The site on this putative serine/threonine protein phosphatase from Alphaproteobacteria poses a mixed chemical problem. Hydrophobic and charged side chains lie close together, on helices and glycine-rich loops, and a nanobody has to bury the greasy parts without stranding polar groups. All structures and binding outcomes here are predictions, with no affinity measurements behind them.

Target sequence: MAQIERDLAARPASRPILIFLGDYIDRGPASQQTIDRLVQQSRSHECVFLKGNHEALALRSLTDRVAFDRWMRLGGFETLISYGVMPGFIGAGPSRPVPETQATFHAALASRHMQFFRSLQTSCTFGDFFFVHAGIRPGVALTQQAEEDLLWIRGEFLDAQGEFGKIVIHGHTPTKTVEVKPNRVNIDTGAFATGRLSCLVLEENSLSLIDTMTPVD

Starting nanobody: QVQLVESGGGLAQAGGSLRLSCAASGRTSSTIGHAWFRQPPGKEREFVAAGFWSFGRTYYADSVKGRFTISRDNAKNTVYLQMNSLKPEDTAVYYCAALTRDEEVGGEYTFYWGQGTQVTVSS

Predicted complex (target, then binder):
Amino acid sequence: MAQIERDLAARPASRPILIFLGDYIDRGPASQQTIDRLVQQSRSHECVFLKGNHEALALRSLTDRVAFDRWMRLGGFETLISYGVMPGFIGAGPSRPVPETQATFHAALASRHMQFFRSLQTSCTFGDFFFVHAGIRPGVALTQQAEEDLLWIRGEFLDAQGEFGKIVIHGHTPTKTVEVKPNRVNIDTGAFATGRLSCLVLEENSLSLIDTMTPVD
Amino acid sequence: QVQLVESGGGLAQAGGSLRLSCAASGRTSSTIGHAWFRQPPGKEREFVAAGFWSFGRTYYADSVKGRFTISRDNAKNTVYLQMNSLKPEDTAVYYCAALTRDEEVGGEYTFYWGQGTQVTVSS
């Protein structure tokens, strides 16, 4: 976060929009601190926080057992631990029942964190750019995209030729370097797996990328 | 895969102490935490303690809280259970477990288990 503030201070006088593409949680010990820092960031800048597949599962997991089990397999275990919630030990004998774990997690979420998760957008559009976590289903209008595709799509989108009506800015499927195509830009160079956050900075007609280190107090 | 070998079990008097060790080997870099479980005679296996080291979090069953302490020596890849103020009810086979994340298969979590060590507490 400190690196983002330094980079913004060096820019021309304007009102930048900071855009985050999701996957803020579930990898490593700092998930709670990451959310806390993002909430703080929104107080000083205009921010758009998109929903990633991990955030969608976490929110759904508060009440849905199937979503909870899926979330645990995708890294939710580490998010629970970061919030001070002891996870159930599946297959390890008697442990805390899943409904109790769900209730404990719900109680551990500060109201500002709960509001953050509930306010996440599945996409946003600025000029010629369409911002999304994973991608879009080719052949479907951008206004008619299913949430599941916006959060989870891979090969069907990544291999698609042709125009989408906007340049799709996305992540979800990591590449070695930022991947630029005529119809899409993949900014995901593995920041999630390393605990870094990627932030897009939109100023007037220009878009740039800032990668950060894991939020540490 | 992770391999776990427990040691330090044995016979103790009520009110006494024992320290269990769990030596870990193999692919330990994917391990996010360790736990101790126990199986009392004629009962199901039950949770005792867990440590999630890089998270700075430890957890204890109510029945052992204040008496048992889980700790780790990272240099030795060894996890300990310090057991103080032992009670006859603490008599069980104690198992060490490691919780690992499989980076190749969608980040799934697996428990690896030791073979167990017997603790017997006489009155």

Numbering runs sequentially along each chain, not by an antibody scheme. Each variant is built on and compared with the reference, the best design so far. Changes are always in the binder.

The first variant is Phe52→Val/Arg101→His. Phe52, in CDR2, rests on the target's Ile81 and Phe89, while Arg101, in CDR3, forms a salt bridge with target Glu78 near the like-charged Arg27. The variant ranks far worse and has no reliable pose. Valine's shorter reach and histidine's mostly absent charge could both contribute.

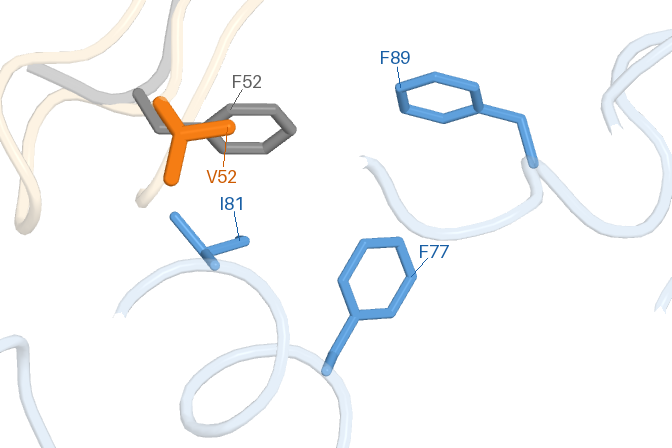
Phe52→Val laid onto the reference pose beside Phe77, Ile81 and Phe89, with the old side chain gray, the new one orange and target residues blue. Dashes in these pictures mark polar contacts in a single prediction; the text follows the consensus of the predictions, so the two can differ.

In Tyr59→Leu/Tyr109→Asn, the CDR2 tyrosine covers the target's Gly84, Val85 and Met86. The CDR3 one lies against target Arg73, Gly75, Phe77 and Glu78, hydrogen-bonding to the last. The result is a large predicted loss, with no dependable pose. Giving up both rings plausibly removes too much packing.

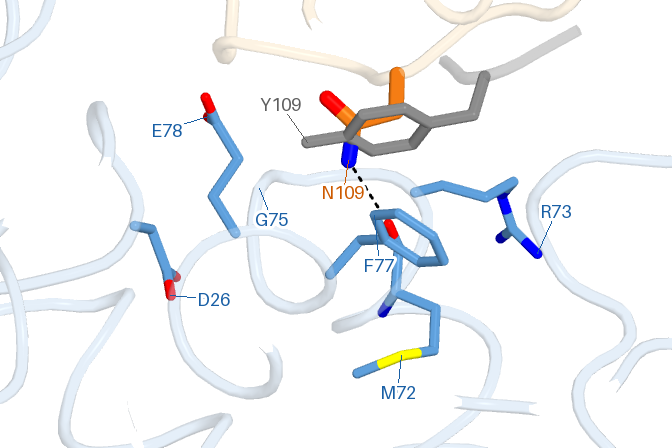
Tyr109→Asn with target Arg73, Gly75, Phe77 and Glu78.

Ile32→Tyr/Phe52→Val pairs a CDR1 residue that only grazes target Glu78 with the ring on target Ile81 and Phe89. Binding is predicted to be much weaker, and the placement is uncertain. The tyrosine apparently cannot compensate for the smaller residue at 52, and may do harm itself.

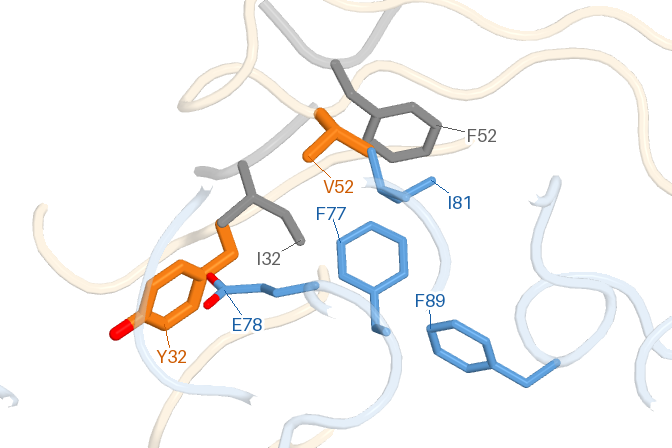
Ile32→Tyr/Phe52→Val with target Phe77, Glu78, Ile81 and Phe89.

Phe52→Ser/Phe55→Leu replaces both CDR2 phenylalanines, of which Phe55 spans the target's Gly28, Pro29, Glu78 and Ile81. This ranks worse. The nanobody docks differently, with Ser52 brushing target Phe77 and Glu78, and Leu55 on target Leu74. The rings around target Ile81 probably help fix the orientation.

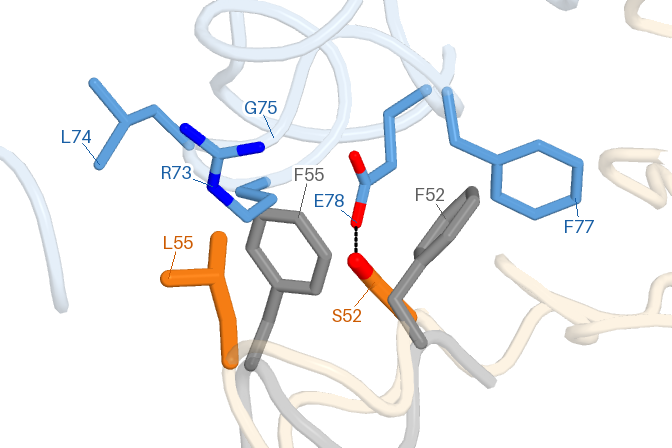
Phe52→Ser/Phe55→Leu near target Leu74, Phe77 and Glu78, with the old binder laid onto the new pose.

Phe52→Met/Arg57→Thr/Tyr109→Phe alters Phe52's contact with target Ile81 and Phe89, and the hydroxyl-bearing ring at target Glu78. It also replaces CDR2's Arg57, which hydrogen-bonds to the target backbone at Ile81 and Ser82. The combination is predicted to be strongly deleterious, and no convincing pose emerges. Threonine is likely too short for arginine's bonds, though the causes cannot be separated.

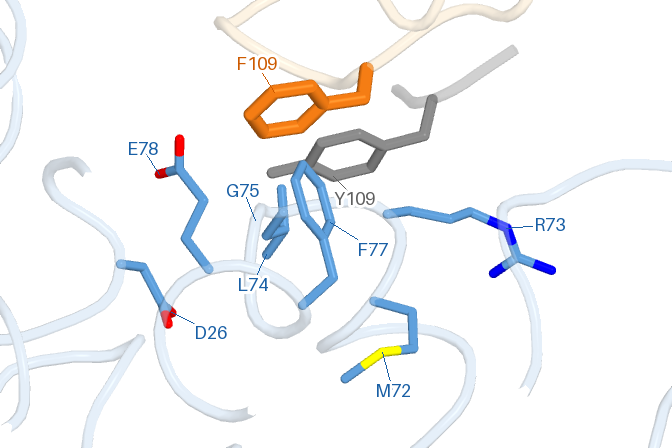
Tyr109→Phe with target Arg73, Gly75, Phe77 and Glu78.

Phe52→Val/Arg101→Tyr again changes the ring on target Ile81 and Phe89 and the partner of target Glu78. It ranks far worse, without a trustworthy pose. Tyrosine cannot form the salt bridge, but the recurring valine could equally explain the result.

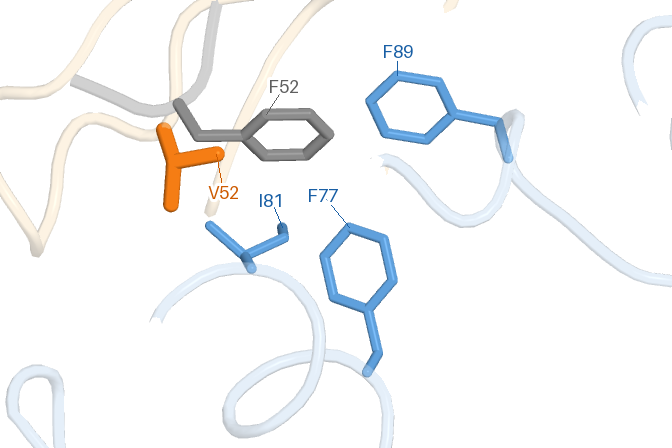
Phe52→Val with target Phe77, Ile81 and Phe89.

Phe55→Tyr/Tyr59→Ala/Leu99→Ser involves the ring over target Pro29, the ring over target Gly84 to Met86, and a CDR3 leucine against target Phe77. A large loss is predicted, with the pose unresolved. Alanine and serine offer much less nonpolar surface, and the added hydroxyl at 55 may also cost something.

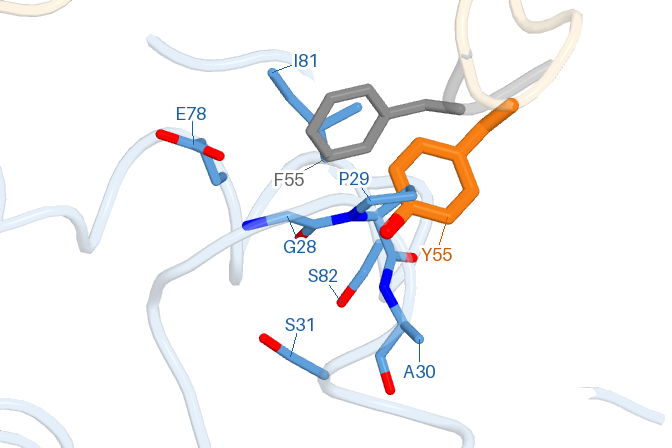
Phe55→Tyr laid onto the reference pose near target Gly28, Pro29, Glu78 and Ile81.

Val105→Arg/Glu108→Ile/Phe111→Asp lies entirely in CDR3. Val105 has no consistent contact, Glu108 skims target Arg73, and Phe111 sits on target Phe89 and Ala92. This variant is predicted to bind more tightly and becomes the reference, with all three changes carried forward.

The pose shifts. Ile108 nestles against the target's Phe77, Pro87 and Phe89, and its backbone hydrogen-bonds to that of target Ile90. Arg105 only brushes target Arg73, and Asp111 has no steady partner. Binder Arg57 gains a hydrogen bond to target Gln32, while binder Tyr109 moves to target Ile90. Filling a hydrophobic patch with isoleucine is an attractive explanation, although that change is not tested alone.

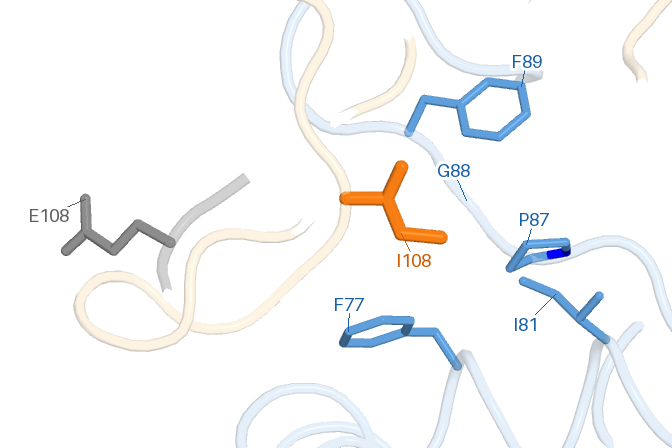
Glu108→Ile among target Phe77, Pro87 and Phe89, with the old binder laid onto the new pose.

Phe55→Tyr/Gly107→Val/Ile108→Leu changes the ring over target Pro29, a CDR3 glycine barely reaching target Phe77, and the newly placed isoleucine. It ranks worse. Tyr55 adds a hydrogen bond to target Glu78 and Val107 meets target Ile90, but Leu108 loses target Pro87, and binder Arg57 loses its bond to the target's Ile81 backbone. Small displacements may outweigh the additions.

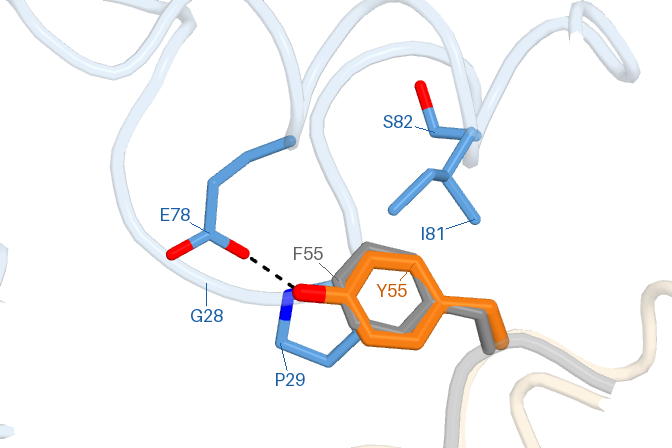
Phe55→Tyr with target Gly28, Pro29, Glu78 and Ile81.

Phe55→Val/Arg57→Leu/Ile108→Asn replaces the ring on target Pro29, the hydrogen-bond donor to target Gln32, Ile81 and Ser82, and the residue between target Phe77 and Phe89. Predicted binding is far weaker, with no credible pose. Leucine's side chain cannot donate those bonds, and asparagine seems poorly suited to an aromatic patch.

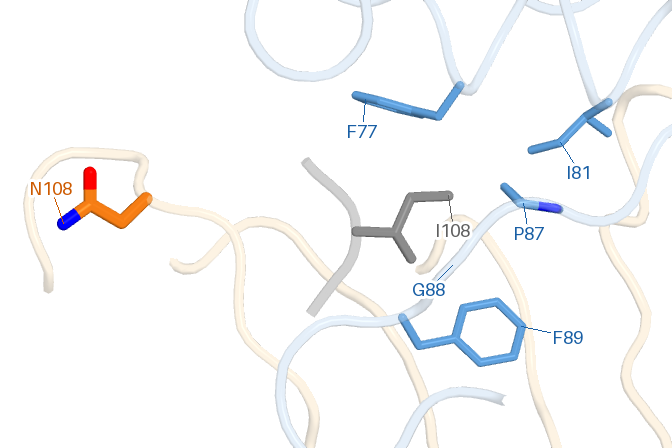
Ile108→Asn laid onto the reference pose near target Phe77, Pro87 and Phe89.

Next is Tyr59→Leu/Tyr109→Val. Tyr59 covers target Gly84 to Met86 and bonds to the Val85 backbone there, while Tyr109 leans on target Ile90. The pair is predicted to be neutral, and the reference stays. Leu59 still touches target Gly84 and Met86, and Val109 keeps target Ile90, so in this pose neither ring appears essential.

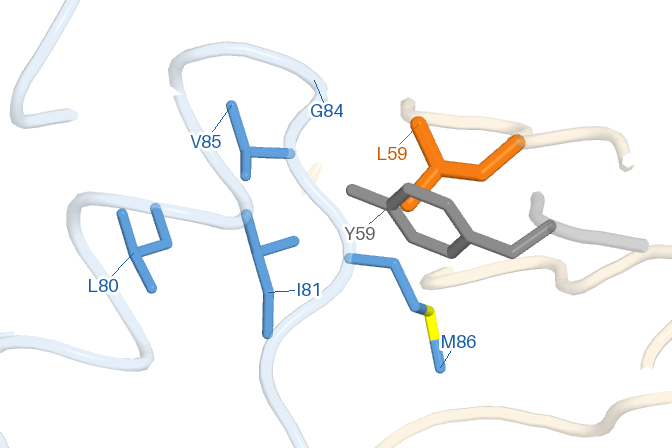
Tyr59→Leu with target Gly84, Val85 and Met86.

Arg57→Asp/Ile108→Phe/Thr110→Gln changes the donor to the target's Ile81 and Ser82 backbone, plus two CDR3 residues bonded to the backbone of target Ile90. It ranks far worse. In a different pose, Asp57 scarcely reaches target Ile81, Phe108 lands on target Leu74, and Gln110 has no lasting contact. A carboxylate is a poor partner for backbone carbonyls, and phenylalanine may be too bulky at 108.

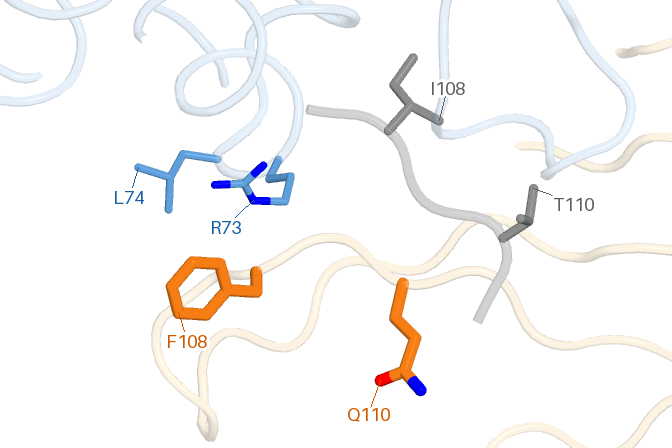
Ile108→Phe/Thr110→Gln near target Arg73 and Leu74, with the old binder laid onto the new pose.

In Phe55→Ile/Leu99→Ile/Arg101→Phe, the old residues contact the target at Pro29 and its neighbors, at Phe89, and at Phe77 and Glu78, respectively. The prediction is strongly deleterious, with no settled pose. The salt bridge is no longer possible, and the branched isoleucines may fit poorly, so hydrophobicity alone seems insufficient.

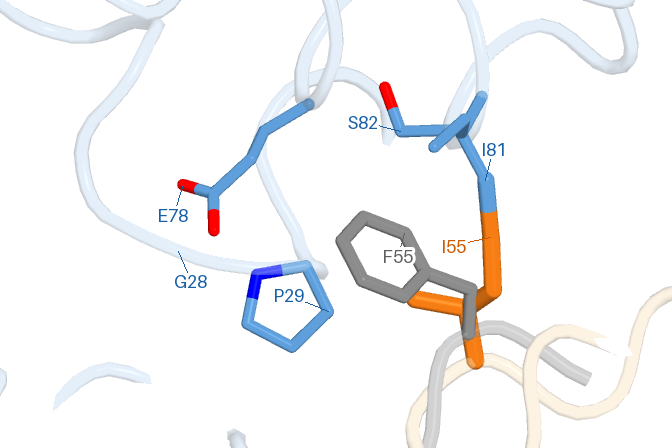
Phe55→Ile with target Gly28, Pro29, Glu78 and Ile81.

Gly107→Ile/Tyr109→Ile replaces the glycine grazing target Phe77 and the tyrosine on target Ile90. The variant is predicted to bind more weakly. Ile107 reaches target Met72 and Ile90, Ile109 barely retains that Ile90 contact, and binder Arg57 again loses its bond to target Ile81. Both variants with a branched residue at 107 rank worse, suggesting that the loop benefits from glycine's flexibility.

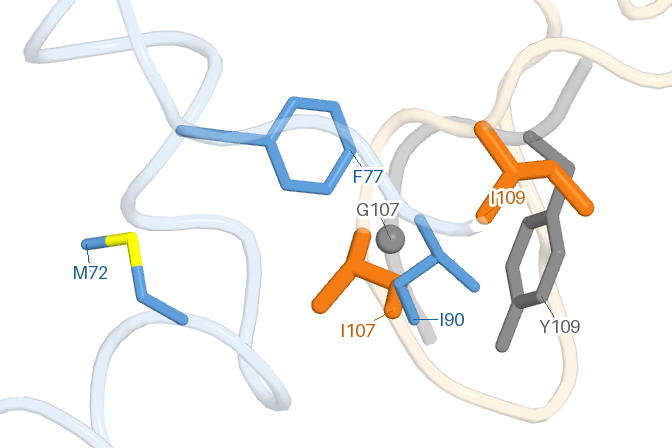
Gly107→Ile/Tyr109→Ile with target Met72, Phe77 and Ile90.

Thr100→Arg/Tyr109→Asn combines a CDR3 threonine lacking steady contacts with the tyrosine on target Ile90. It ranks better, and both changes pass into the new reference. Arg100 has no steady contact either, and Asn109 stays on target Ile90. Elsewhere, binder Phe37 trades target Ala92 for Phe89 and Pro94, and binder Asp102 reaches target Ile90, while binder Phe52 leaves target Phe89. These exchanges do not clearly explain the predicted gain. Asn109 also appeared in an earlier large loss, but with another partner change, and when position 109 still faced target Glu78.

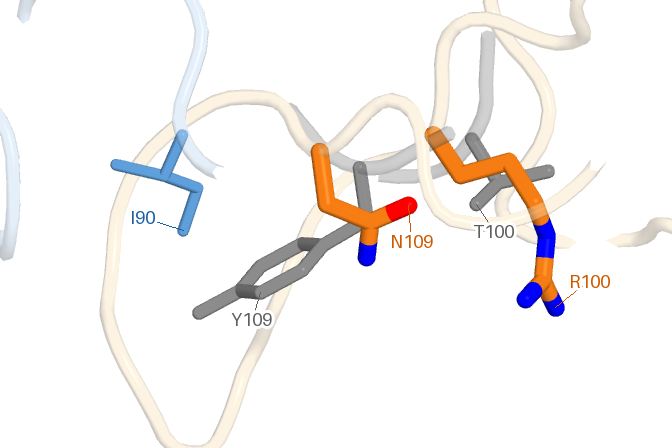
Thr100→Arg/Tyr109→Asn with target Ile90.

Arg57→Pro/Gly106→Met/Asn109→Gln changes the arginine bonded to target Gln32, Ile81 and Ser82, a CDR3 glycine skimming target Met72, Arg73 and Ile90, and the asparagine on target Ile90. The outcome is a predicted loss. The pose shifts, Met106 contacts target Phe68, Asp69, Met72 and Val98, and Gln109 keeps target Ile90. Pro57 merely rests on target Ile81, so the new packing probably fails to repay the lost hydrogen bonds.

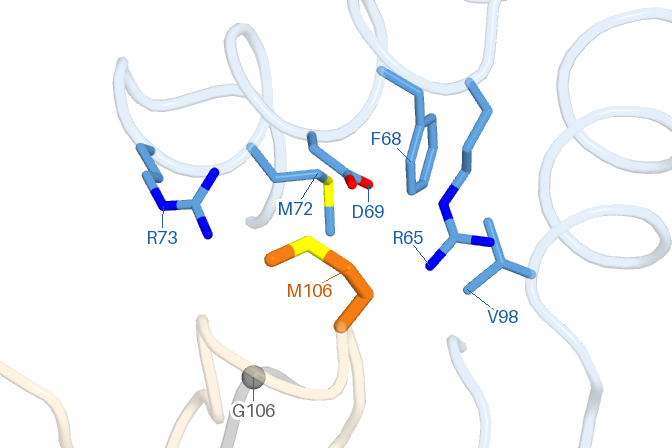
Gly106→Met near target Phe68, Asp69, Met72 and Val98, with the old binder laid onto the new pose.

Ser54→Asp/Phe55→Tyr/Ile108→Thr involves a CDR2 serine grazing target Pro29, the neighboring ring, and the isoleucine on target Phe77, Pro87 and Phe89. Much weaker binding is predicted. The nanobody adopts another pose, where Asp54 has no steady partner, Tyr55 bonds to the target's Arg27 backbone, and Thr108 bonds to target Gly75 and Glu78. These polar contacts apparently cannot replace the hydrophobic fit.

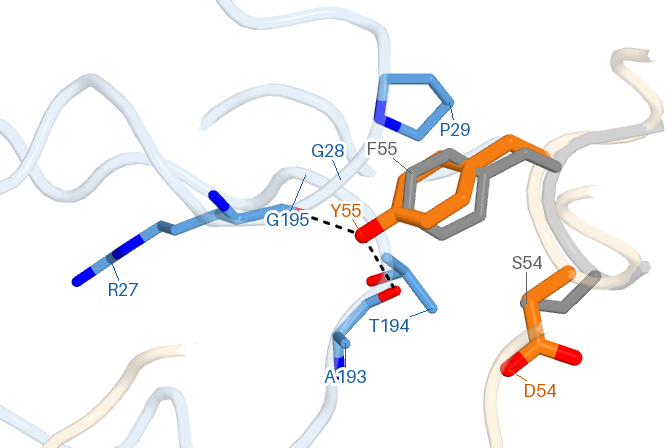
Ser54→Asp/Phe55→Tyr near target Arg27, Gly28 and Pro29, with the old binder laid onto the new pose.

Tyr59→Phe/Gly106→Leu/Ile108→Leu alters the tyrosine over target Gly84 to Met86, the glycine near target Met72, and the isoleucine beside target Phe89. It ranks about the same, so the reference stands. Phe59 keeps the packing without the hydrogen bond, and Leu106 meets target Asp69, Met72 and Arg73. Leu108 lies on target Met86, Pro87 and Phe89, with backbone bonds to target Gly88 and Ile90. Leucine thus seems tolerable at 108, pointing toward the accompanying changes in its earlier loss.

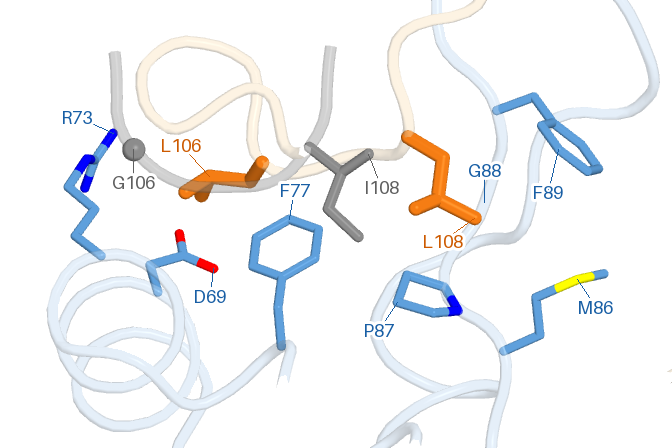
Gly106→Leu/Ile108→Leu with target Asp69, Arg73, Met86, Pro87 and Phe89.

The best design overall carries Thr100→Arg/Val105→Arg/Glu108→Ile/Tyr109→Asn/Phe111→Asp, all in CDR3. It ranks far better than the start, and its interface is predicted with confidence.

Final nanobody: QVQLVESGGGLAQAGGSLRLSCAASGRTSSTIGHAWFRQPPGKEREFVAAGFWSFGRTYYADSVKGRFTISRDNAKNTVYLQMNSLKPEDTAVYYCAALRRDEERGGINTDYWGQGTQVTVSS

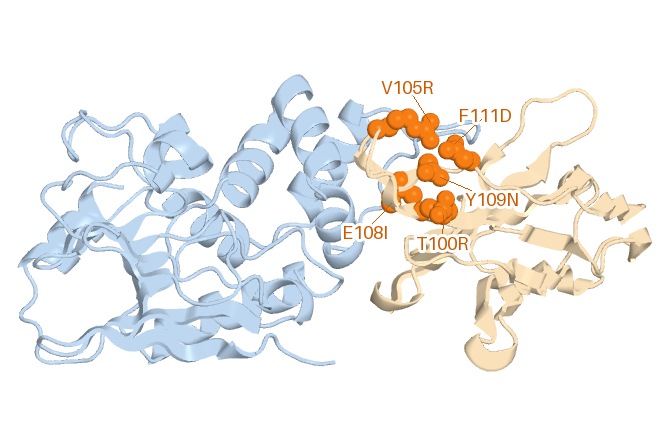
The final complex, with the target pale blue, the binder pale orange and side chains that differ from the start as orange spheres.

Since every variant combines changes, the lessons for single positions remain inferences. The predictions favor an aliphatic residue, isoleucine or perhaps leucine, at binder position 108 against the target's Phe77, Pro87 and Phe89, with binder 108 and 110 pairing with the backbone of target Ile90. Binder Leu99 and the framework's Phe37, Phe47 and Trp113 cover more of that target loop, from Met86 to Pro94.

They also favor keeping binder Phe52 and Phe55 around target Ile81 and Pro29, binder Arg57 as a long donor to target Gln32 and the Ile81 and Ser82 backbone, and binder Arg101 opposite target Glu78. Every variant changing any of these ranks worse. There is more freedom at binder 59, where tyrosine, phenylalanine or leucine can cover target Met86, and at 109 once it faces target Ile90. The predictions argue against polar or aromatic side chains at 108, branched ones at 107, and trading the arginines' polar bonds for extra hydrophobic contact.